# Design review: a minibinder against the copper-sensing transcriptional repressor CsoR

Target, CsoR: MSATNPESTESPACENHTHGYGENKAKYLARMRRIEGQARGIHRMIDEDQYCIDILTQVSAVRSALENVALALLEDHIDHCVADAVEEGGEMAEEKLTEAMDAIRRMVKS

Starting binder: GSEQRREIYRLLKRNGVSSEIRAAFFAKLDAAHTSEDVDDALNSLEFDLVQPYAKAGIPFSELDDLLDEVDEILSR

Predicted structure:
Amino acid sequence: MSATNPESTESPACENHTHGYGENKAKYLARMRRIEGQARGIHRMIDEDQYCIDILTQVSAVRSALENVALALLEDHIDHCVADAVEEGGEMAEEKLTEAMDAIRRMVKS
Amino acid sequence: GSEQRREIYRLLKRNGVSSEIRAAFFAKLDAAHTSEDVDDALNSLEFDLVQPYAKAGIPFSELDDLLDEVDEILSR
Repeated sequence: MSATNPESTESPACENHTHGYGENKAKYLARMRRIEGQARGIHRMIDEDQYCIDILTQVSAVRSALENVALALLEDHIDHCVADAVEEGGEMAEEKLTEAMDAIRRMVKS
Repeated sequence: GSEQRREIYRLLKRNGVSSEIRAAFFAKLDAAHTSEDVDDALNSLEFDLVQPYAKAGIPFSELDDLLDEVDEILSR
């Protein structure tokens, strides 16, 4: 496990600077591509004056898809950064856990 | 390919996707020439399924999972 980071507060880099989720990157990009398409679809629905409730239902689906990606990314981050932090020990472990808890808190508030 | 098509067909049927929505999806896939066309077919499938899932009270996370499976089969 690589755990060397140039530290800064709120650094997005974890271990291999991009690889807390690298094993599943292609999957996440595919999900995001679908979300992009859904957003374009909602834009078109509005432009075409489609039924408001149908638009709101589509918005709900996009929110769910984004939440799903966010949770999956967070799970991968915890799985990898917790492992690295255990190997580093001490302050690194505390920093990574606090960072993860802050991210979780922001997601839950919505 | 025809193998991917059959696999997707079975997957959609098992998940209760109506024959109308399945037919519309495969019509778009059959007409697809580019990766963007395939993405558009997937977006249309997802769009068509949002209302049935909402009406049935099925969590949208299950729709996300279904679309992941379809996308994975198509990317082989």

All structures and binding effects described here are computed estimates that would need confirmation by experiment.

## Where binder helices 3 and 4 meet the target

Round 1 makes A54I in binder helix 3, where the alanine only grazes target T57. Predicted binding places the variant level with the running best, so the starting design stays. Isoleucine also just brushes T57, which suggests that this position lies too far out for extra bulk to be usefully buried.

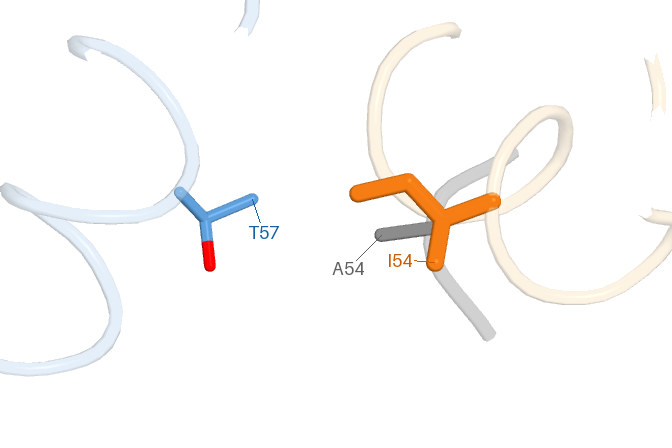
Binder A54I beside target T57, with the old side chain gray, the new one orange and target residues blue. Throughout, dashed lines are the polar contacts of just the one model drawn; the text counts only contacts that most of the models share.

Round 2 makes F60M in helix 4, replacing a ring that rests on target S60 and A61. Predicted binding goes down. Methionine touches target A61 and S64 but leaves S60, and a flexible chain probably covers this patch of small residues less well than a flat ring.

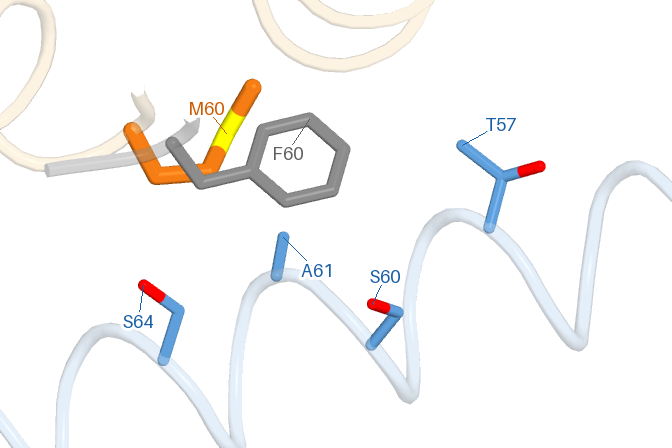
Binder F60M with target T57, S60, A61 and S64.

Round 3 makes L67E in helix 4, where leucine lies against target R34. The computed affinity shows no real departure from the running best, and L67 stays. Glutamate keeps the contact and adds a salt bridge to R34, whose benefit may be offset by the cost of drawing charged groups out of water.

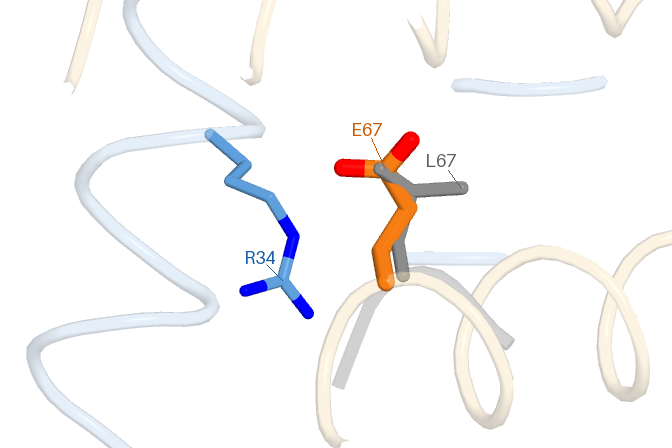
Binder L67E beside target R34.

Round 4 combines V50F, D64S and L67E. V50 in helix 3 sits among target T57, Q58 and A61, D64 in helix 4 touches target A65 and hydrogen-bonds to target N68, and L67 meets target R34. Following these substitutions, the binder is predicted to bind far more weakly. No reliable bound arrangement emerges, so there are no new contacts to interpret. Phenylalanine may overfill the valine's space, but its effect cannot be separated from the others.

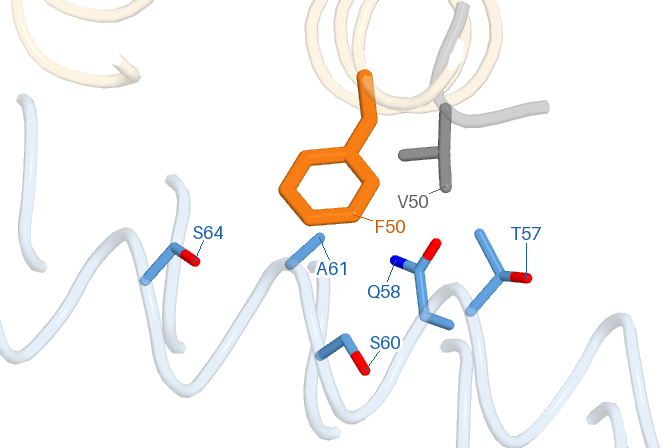
Binder V50F with target T57, Q58, S60, A61 and S64.

Round 5 makes F60L, again replacing the ring over target S60 and A61. The mutant's modelled binding is diminished. Like methionine, leucine touches target A61 and S64 and gives up S60. New contacts elsewhere, including binder D68 against target K27, do not compensate, so hydrophobicity alone seems insufficient at position 60.

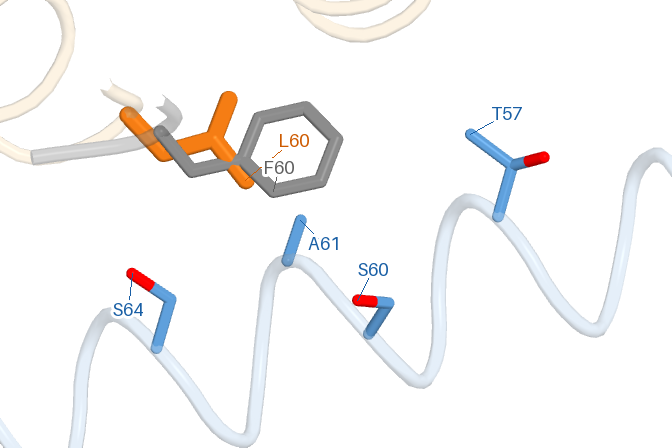
Binder F60L with target T57, S60, A61 and S64.

Round 6 makes F60I, putting a beta-branched side chain in place of that ring on target S60 and A61. In the predicted comparison, the advantage goes to the running best. Isoleucine likewise settles on target A61 and S64 without S60. The shared pattern points to the breadth of the aromatic ring as the useful feature, and F60 stays.

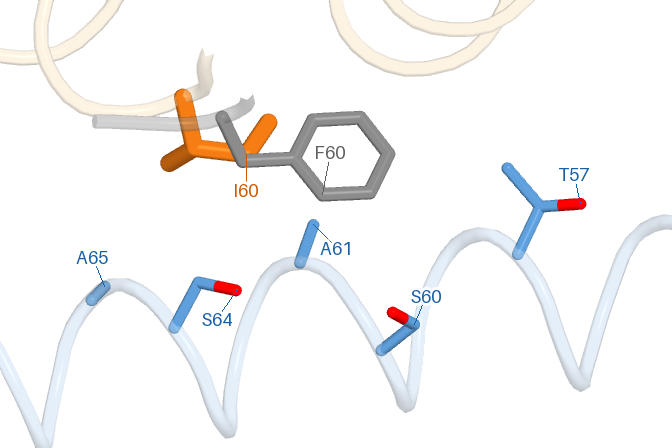
Binder F60I with target T57, S60, A61, S64 and A65.

Round 7 makes D64L, removing the aspartate that touches target A65 and hydrogen-bonds to target N68. The prediction puts it about even with the running best, and D64 stays. Leucine lies against both target residues, so nonpolar contact plausibly makes up for the lost hydrogen bond.

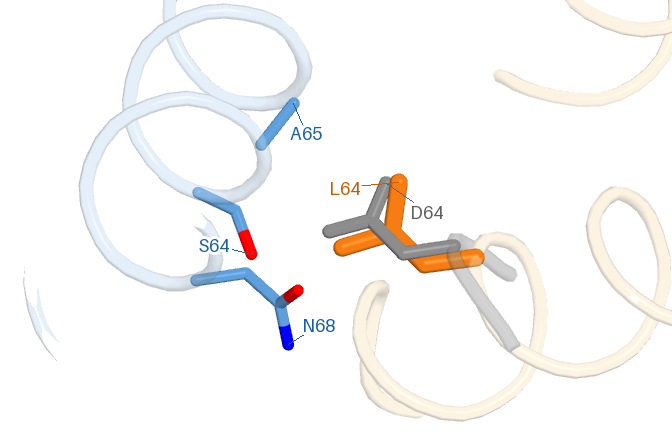
Binder D64L with target S64, A65 and N68.

Round 8 combines V50Y, L67E and D68W. V50 nestles against target T57, Q58 and A61, while in helix 4, L67 touches target R34 and D68 forms salt bridges with target R31 and R34. Expected binding goes down sharply, and the binder cannot be placed with confidence. Crowding at position 50 would fit both this result and round 4, although removing an acid from beside the arginines could matter as much.

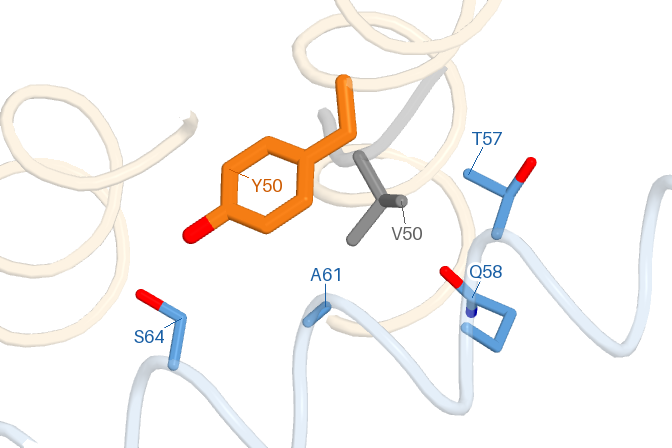
Binder V50Y with target T57, Q58, A61 and S64.

## The surface around target Q38 and Q58

Round 9 makes E46L in helix 3, where glutamate lies against target Q38 and hydrogen-bonds to it. The computed affinity is an improvement over the running best, and E46L is carried forward. Leucine loses the hydrogen bond but contacts both Q38 and target R34. Arginine and glutamine have hydrocarbon stems beneath their polar tips, and leucine probably covers these without the cost of partly burying a charge. A salt bridge from binder D65 to target R31 also appears, but it turns up in earlier ties and losses too, making it an unlikely explanation.

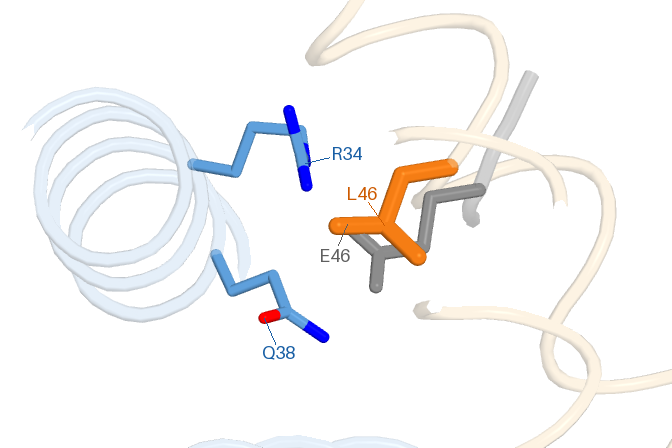
Binder E46L with target R34 and Q38.

Round 10 combines F47I, Q51F and F60L. In the running best, F47 in helix 3 contacts target Q38, G41, M45 and Q58, with a backbone hydrogen bond to Q58. Binder Q51 skims target D54 and T57, and F60 covers target S60, A61 and S64. With these changes, the binder is expected to bind much more weakly, and the modelled complex is too uncertain to read. F60L is already unfavorable alone in the starting design. Losing the F47 ring may add to the damage, since glycine leaves a hollow on a helix that a large side chain can fill.

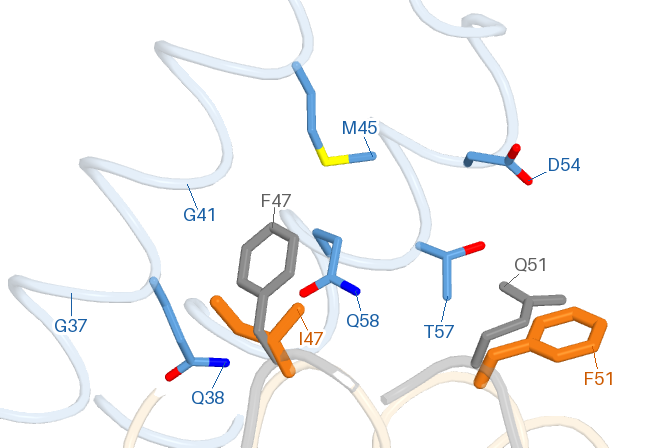
Binder F47I and Q51F with target Q38, G41, M45, D54, T57 and Q58.

## Helix 4 near target R34, and outlying helix 1

Round 11 makes L67M, changing the leucine that leans on target R34. Predicted binding is preserved in the mutant, and the running best is unchanged. Methionine makes the same contact, suggesting that either nonpolar chain can lie along the arginine.

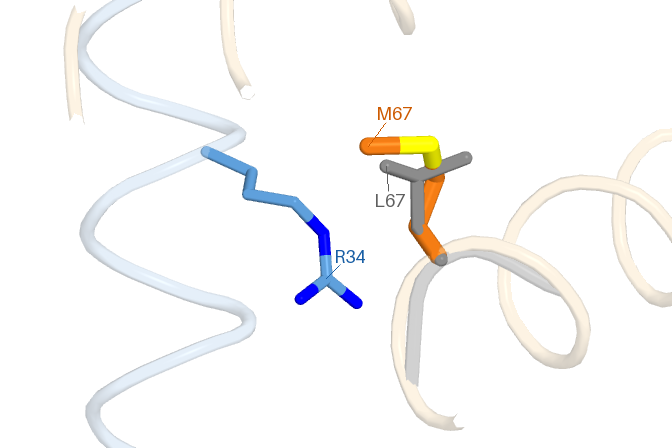
Binder L67M beside target R34.

Round 12 makes K13R in helix 1, where lysine has no consistent contact with the target. Against the running best, the computed result is a tie, so K13 stays. Arginine finds no lasting partner either, as might be expected for a swap that keeps the charge and lies away from the interface.

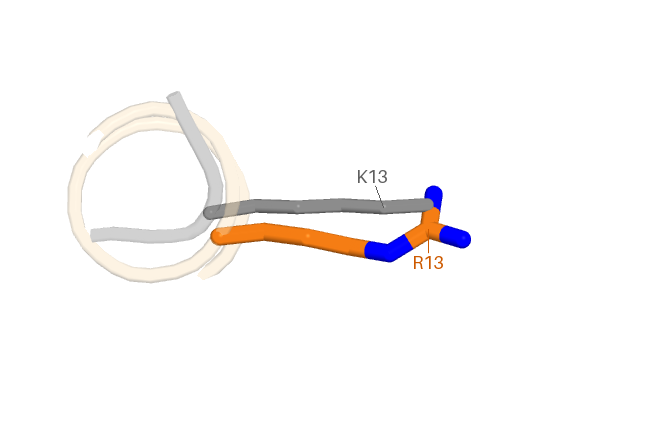
Binder K13R, with no target residue close enough to be drawn.

Round 13 makes D71F in helix 4, replacing an aspartate that forms a salt bridge with target R34. Modelled binding places it alongside the running best, and D71 stays. Phenylalanine rests on target A30, while binder D68 gains a salt bridge to target K27. These gains may balance the lost charge pair.

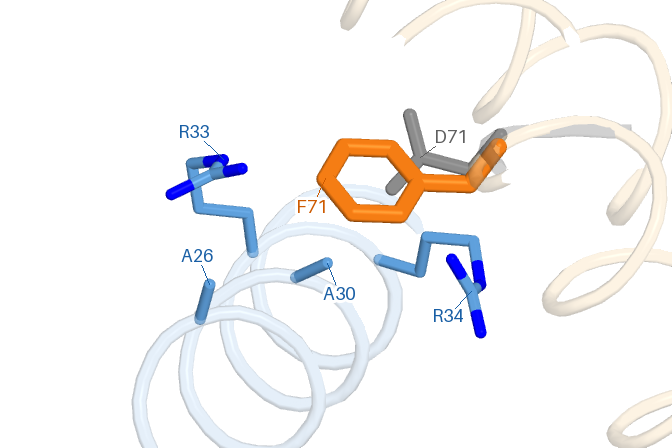
Binder D71F with target A26, A30, R33 and R34.

## The contact face of helix 3 and its helix 4 neighbors

Round 14 combines L46W, F47L and D64L. L46 lies on target R34 and Q38, F47 spans target Q38, G41, M45 and Q58, and D64 meets target A65 and N68. Predicted binding falls steeply. Tryptophan touches target Q38 and A61 but leaves R34. L47 retains only the G41 contact and the backbone hydrogen bond to Q58, L64 still touches A65 and N68, and binder D65 loses its bridge to target R31. Because D64L alone is neutral in the starting design, the helix 3 pair is the likelier cause, though neither member is isolated.

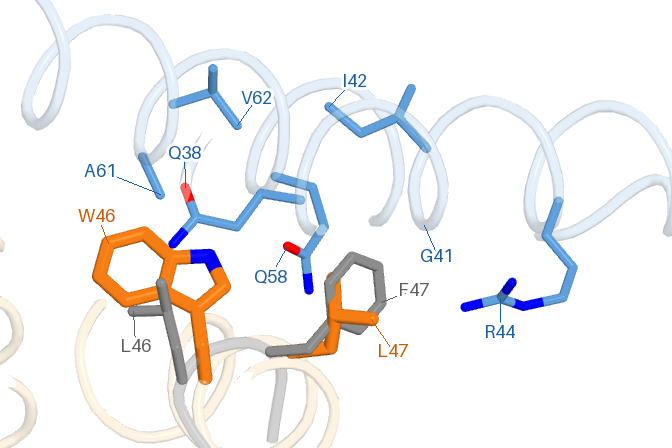
Binder F47L and L46W with target Q38, G41, I42, R44, Q58, A61 and V62.

Round 15 combines N43D, Q51P and L67M. In helix 3, N43 makes only glancing contact with target R33, R34, G37 and R40, as Q51 does with target D54 and T57. L67 rests on target R34. The predicted affinity improves on the running best, and all three substitutions are carried forward.

D43 forms salt bridges with target R33 and R40, P51 lightly touches target T57 and Q58, and M67 stays on R34. Binder D39 gains contact with R33 and binder D64 a backbone hydrogen bond to R34, while F47 loses touch with target Q38. An acid between arginines is the most plausible source of the gain, especially as L67M alone is neutral. Proline could also contribute by reshaping the local backbone, so N43D cannot take sole credit.

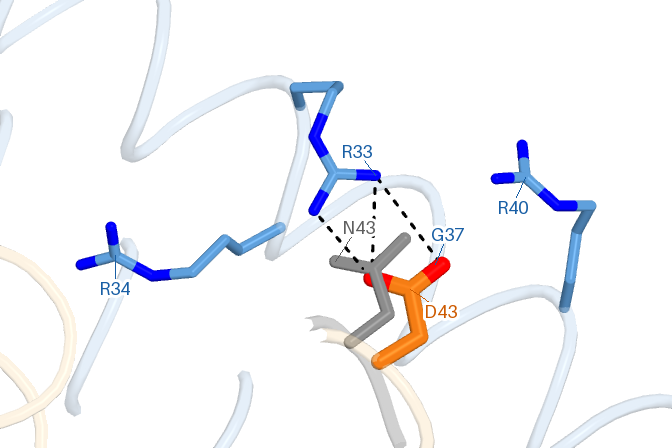
Binder N43D with target R33, R34, G37 and R40.

## The target's S60 patch and arginine cluster

Round 16 makes F60W, enlarging the ring that covers target S60, A61 and S64. Following this substitution, the binder is predicted to bind about as strongly as before, and F60 stays. Tryptophan keeps those contacts and adds a hydrogen bond to target S60, with no evident net benefit. Set beside methionine, leucine and isoleucine, it supports the inference that this patch prefers an aromatic face.

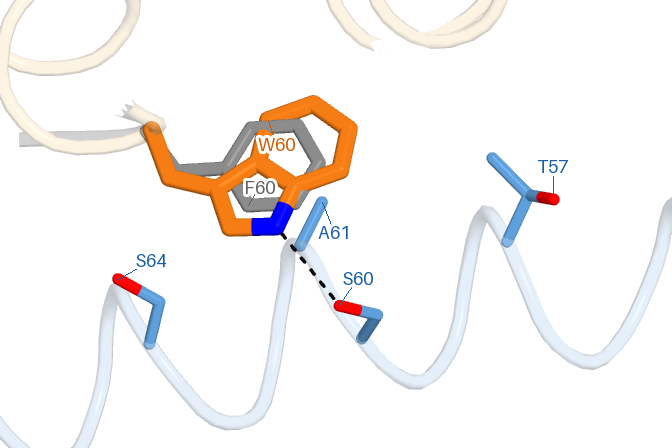
Binder F60W with target T57, S60, A61 and S64.

Round 17 combines L42M, D43S and L46Y in helix 3. L42 grazes target R33, D43 pairs with target R33 and R40, and L46 lies on target R34 and Q38. The mutant's computed binding is reduced. M42 just reaches R34, S43 sits on target G37 without the salt bridges, and Y46 keeps the leucine's partners. The contacts that binder D39 and D64 gain in round 15 also disappear. Losing the charge at position 43 is a reasonable explanation, although the other substitutions may share responsibility.

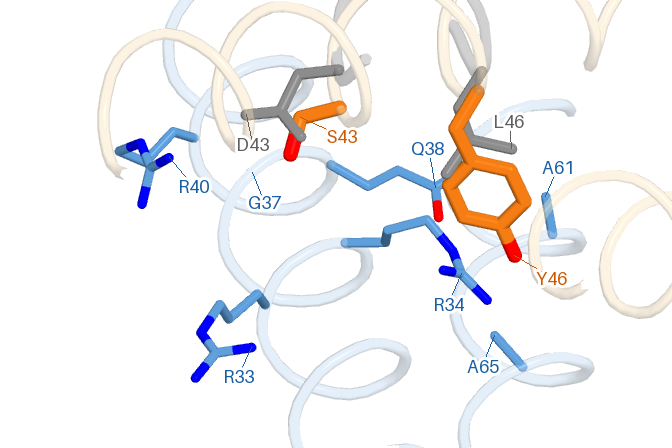
Binder L46Y and D43S with target R33, R34, G37, Q38, R40, A61 and A65.

Round 18 combines F60L, D64Q and D68N in helix 4. F60 covers target S60, A61 and S64. D64 touches target A65, hydrogen-bonds to target N68 and has a backbone hydrogen bond to target R34. D68 lies against target K27 and R31 and forms salt bridges with R31 and R34. The predicted advantage goes to the running best by a wide margin.

L60 loses target S60, Q64 keeps only target A65, and the new asparagine merely touches R31. Binder D39 and D43 gain salt bridges to R34, but D43 loses its bridge to R33, binder D65 loses its bridge to R31, and M67 leaves R34. Disrupted charge pairing probably compounds the cost of removing the ring.

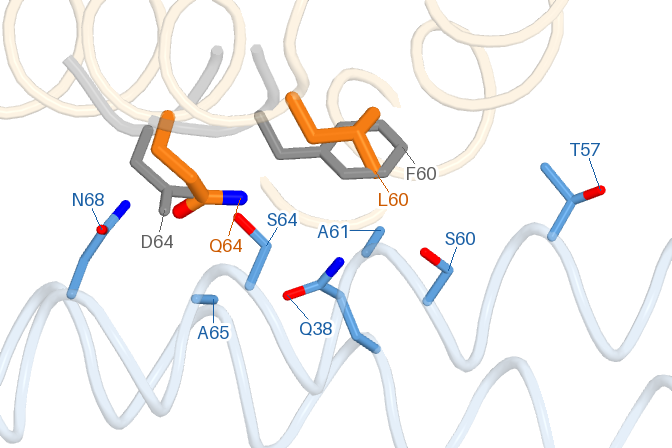
Binder D64Q and F60L with target Q38, T57, S60, A61, S64, A65 and N68.

## The whole interface

The best design overall comes from round 15 and carries N43D, E46L, Q51P and L67M. It is predicted to bind far better than the starting design, and its interface is modelled with confidence.

Final binder: GSEQRREIYRLLKRNGVSSEIRAAFFAKLDAAHTSEDVDDALDSLLFDLVPPYAKAGIPFSELDDLMDEVDEILSR

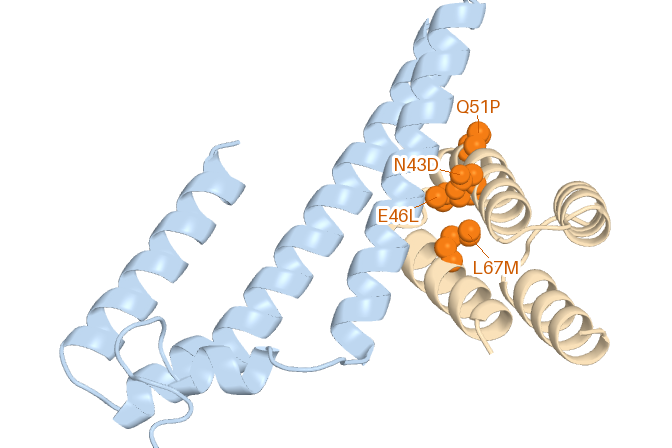
The final complex, with the target pale blue, the binder pale orange and side chains that differ from the start as orange spheres.

The predictions favor a binder with a nonpolar center bordered by acids. In the center, they favor leucine at 46 against target R34 and Q38, and an aromatic ring at 60 over target S60, A61 and S64. They also support keeping F47 over target G41, M45 and Q58, and compact V50 against target T57, Q58 and A61, though these positions are changed only in combinations. At the border, again on evidence from combinations, they favor aspartate at 43 for target R33 and R40, and at 68 for target R31 and R34.

Binder positions 54, 64, 67 and 71 tolerate the single substitutions tried, and an extra salt bridge or hydrogen bond does not by itself ensure better predicted binding. The clearest thing to avoid is an aliphatic side chain at 60. The predictions also disfavor combinations that put a large ring at 46 or 50, shrink F47, or remove the negative charge at 43 or 68.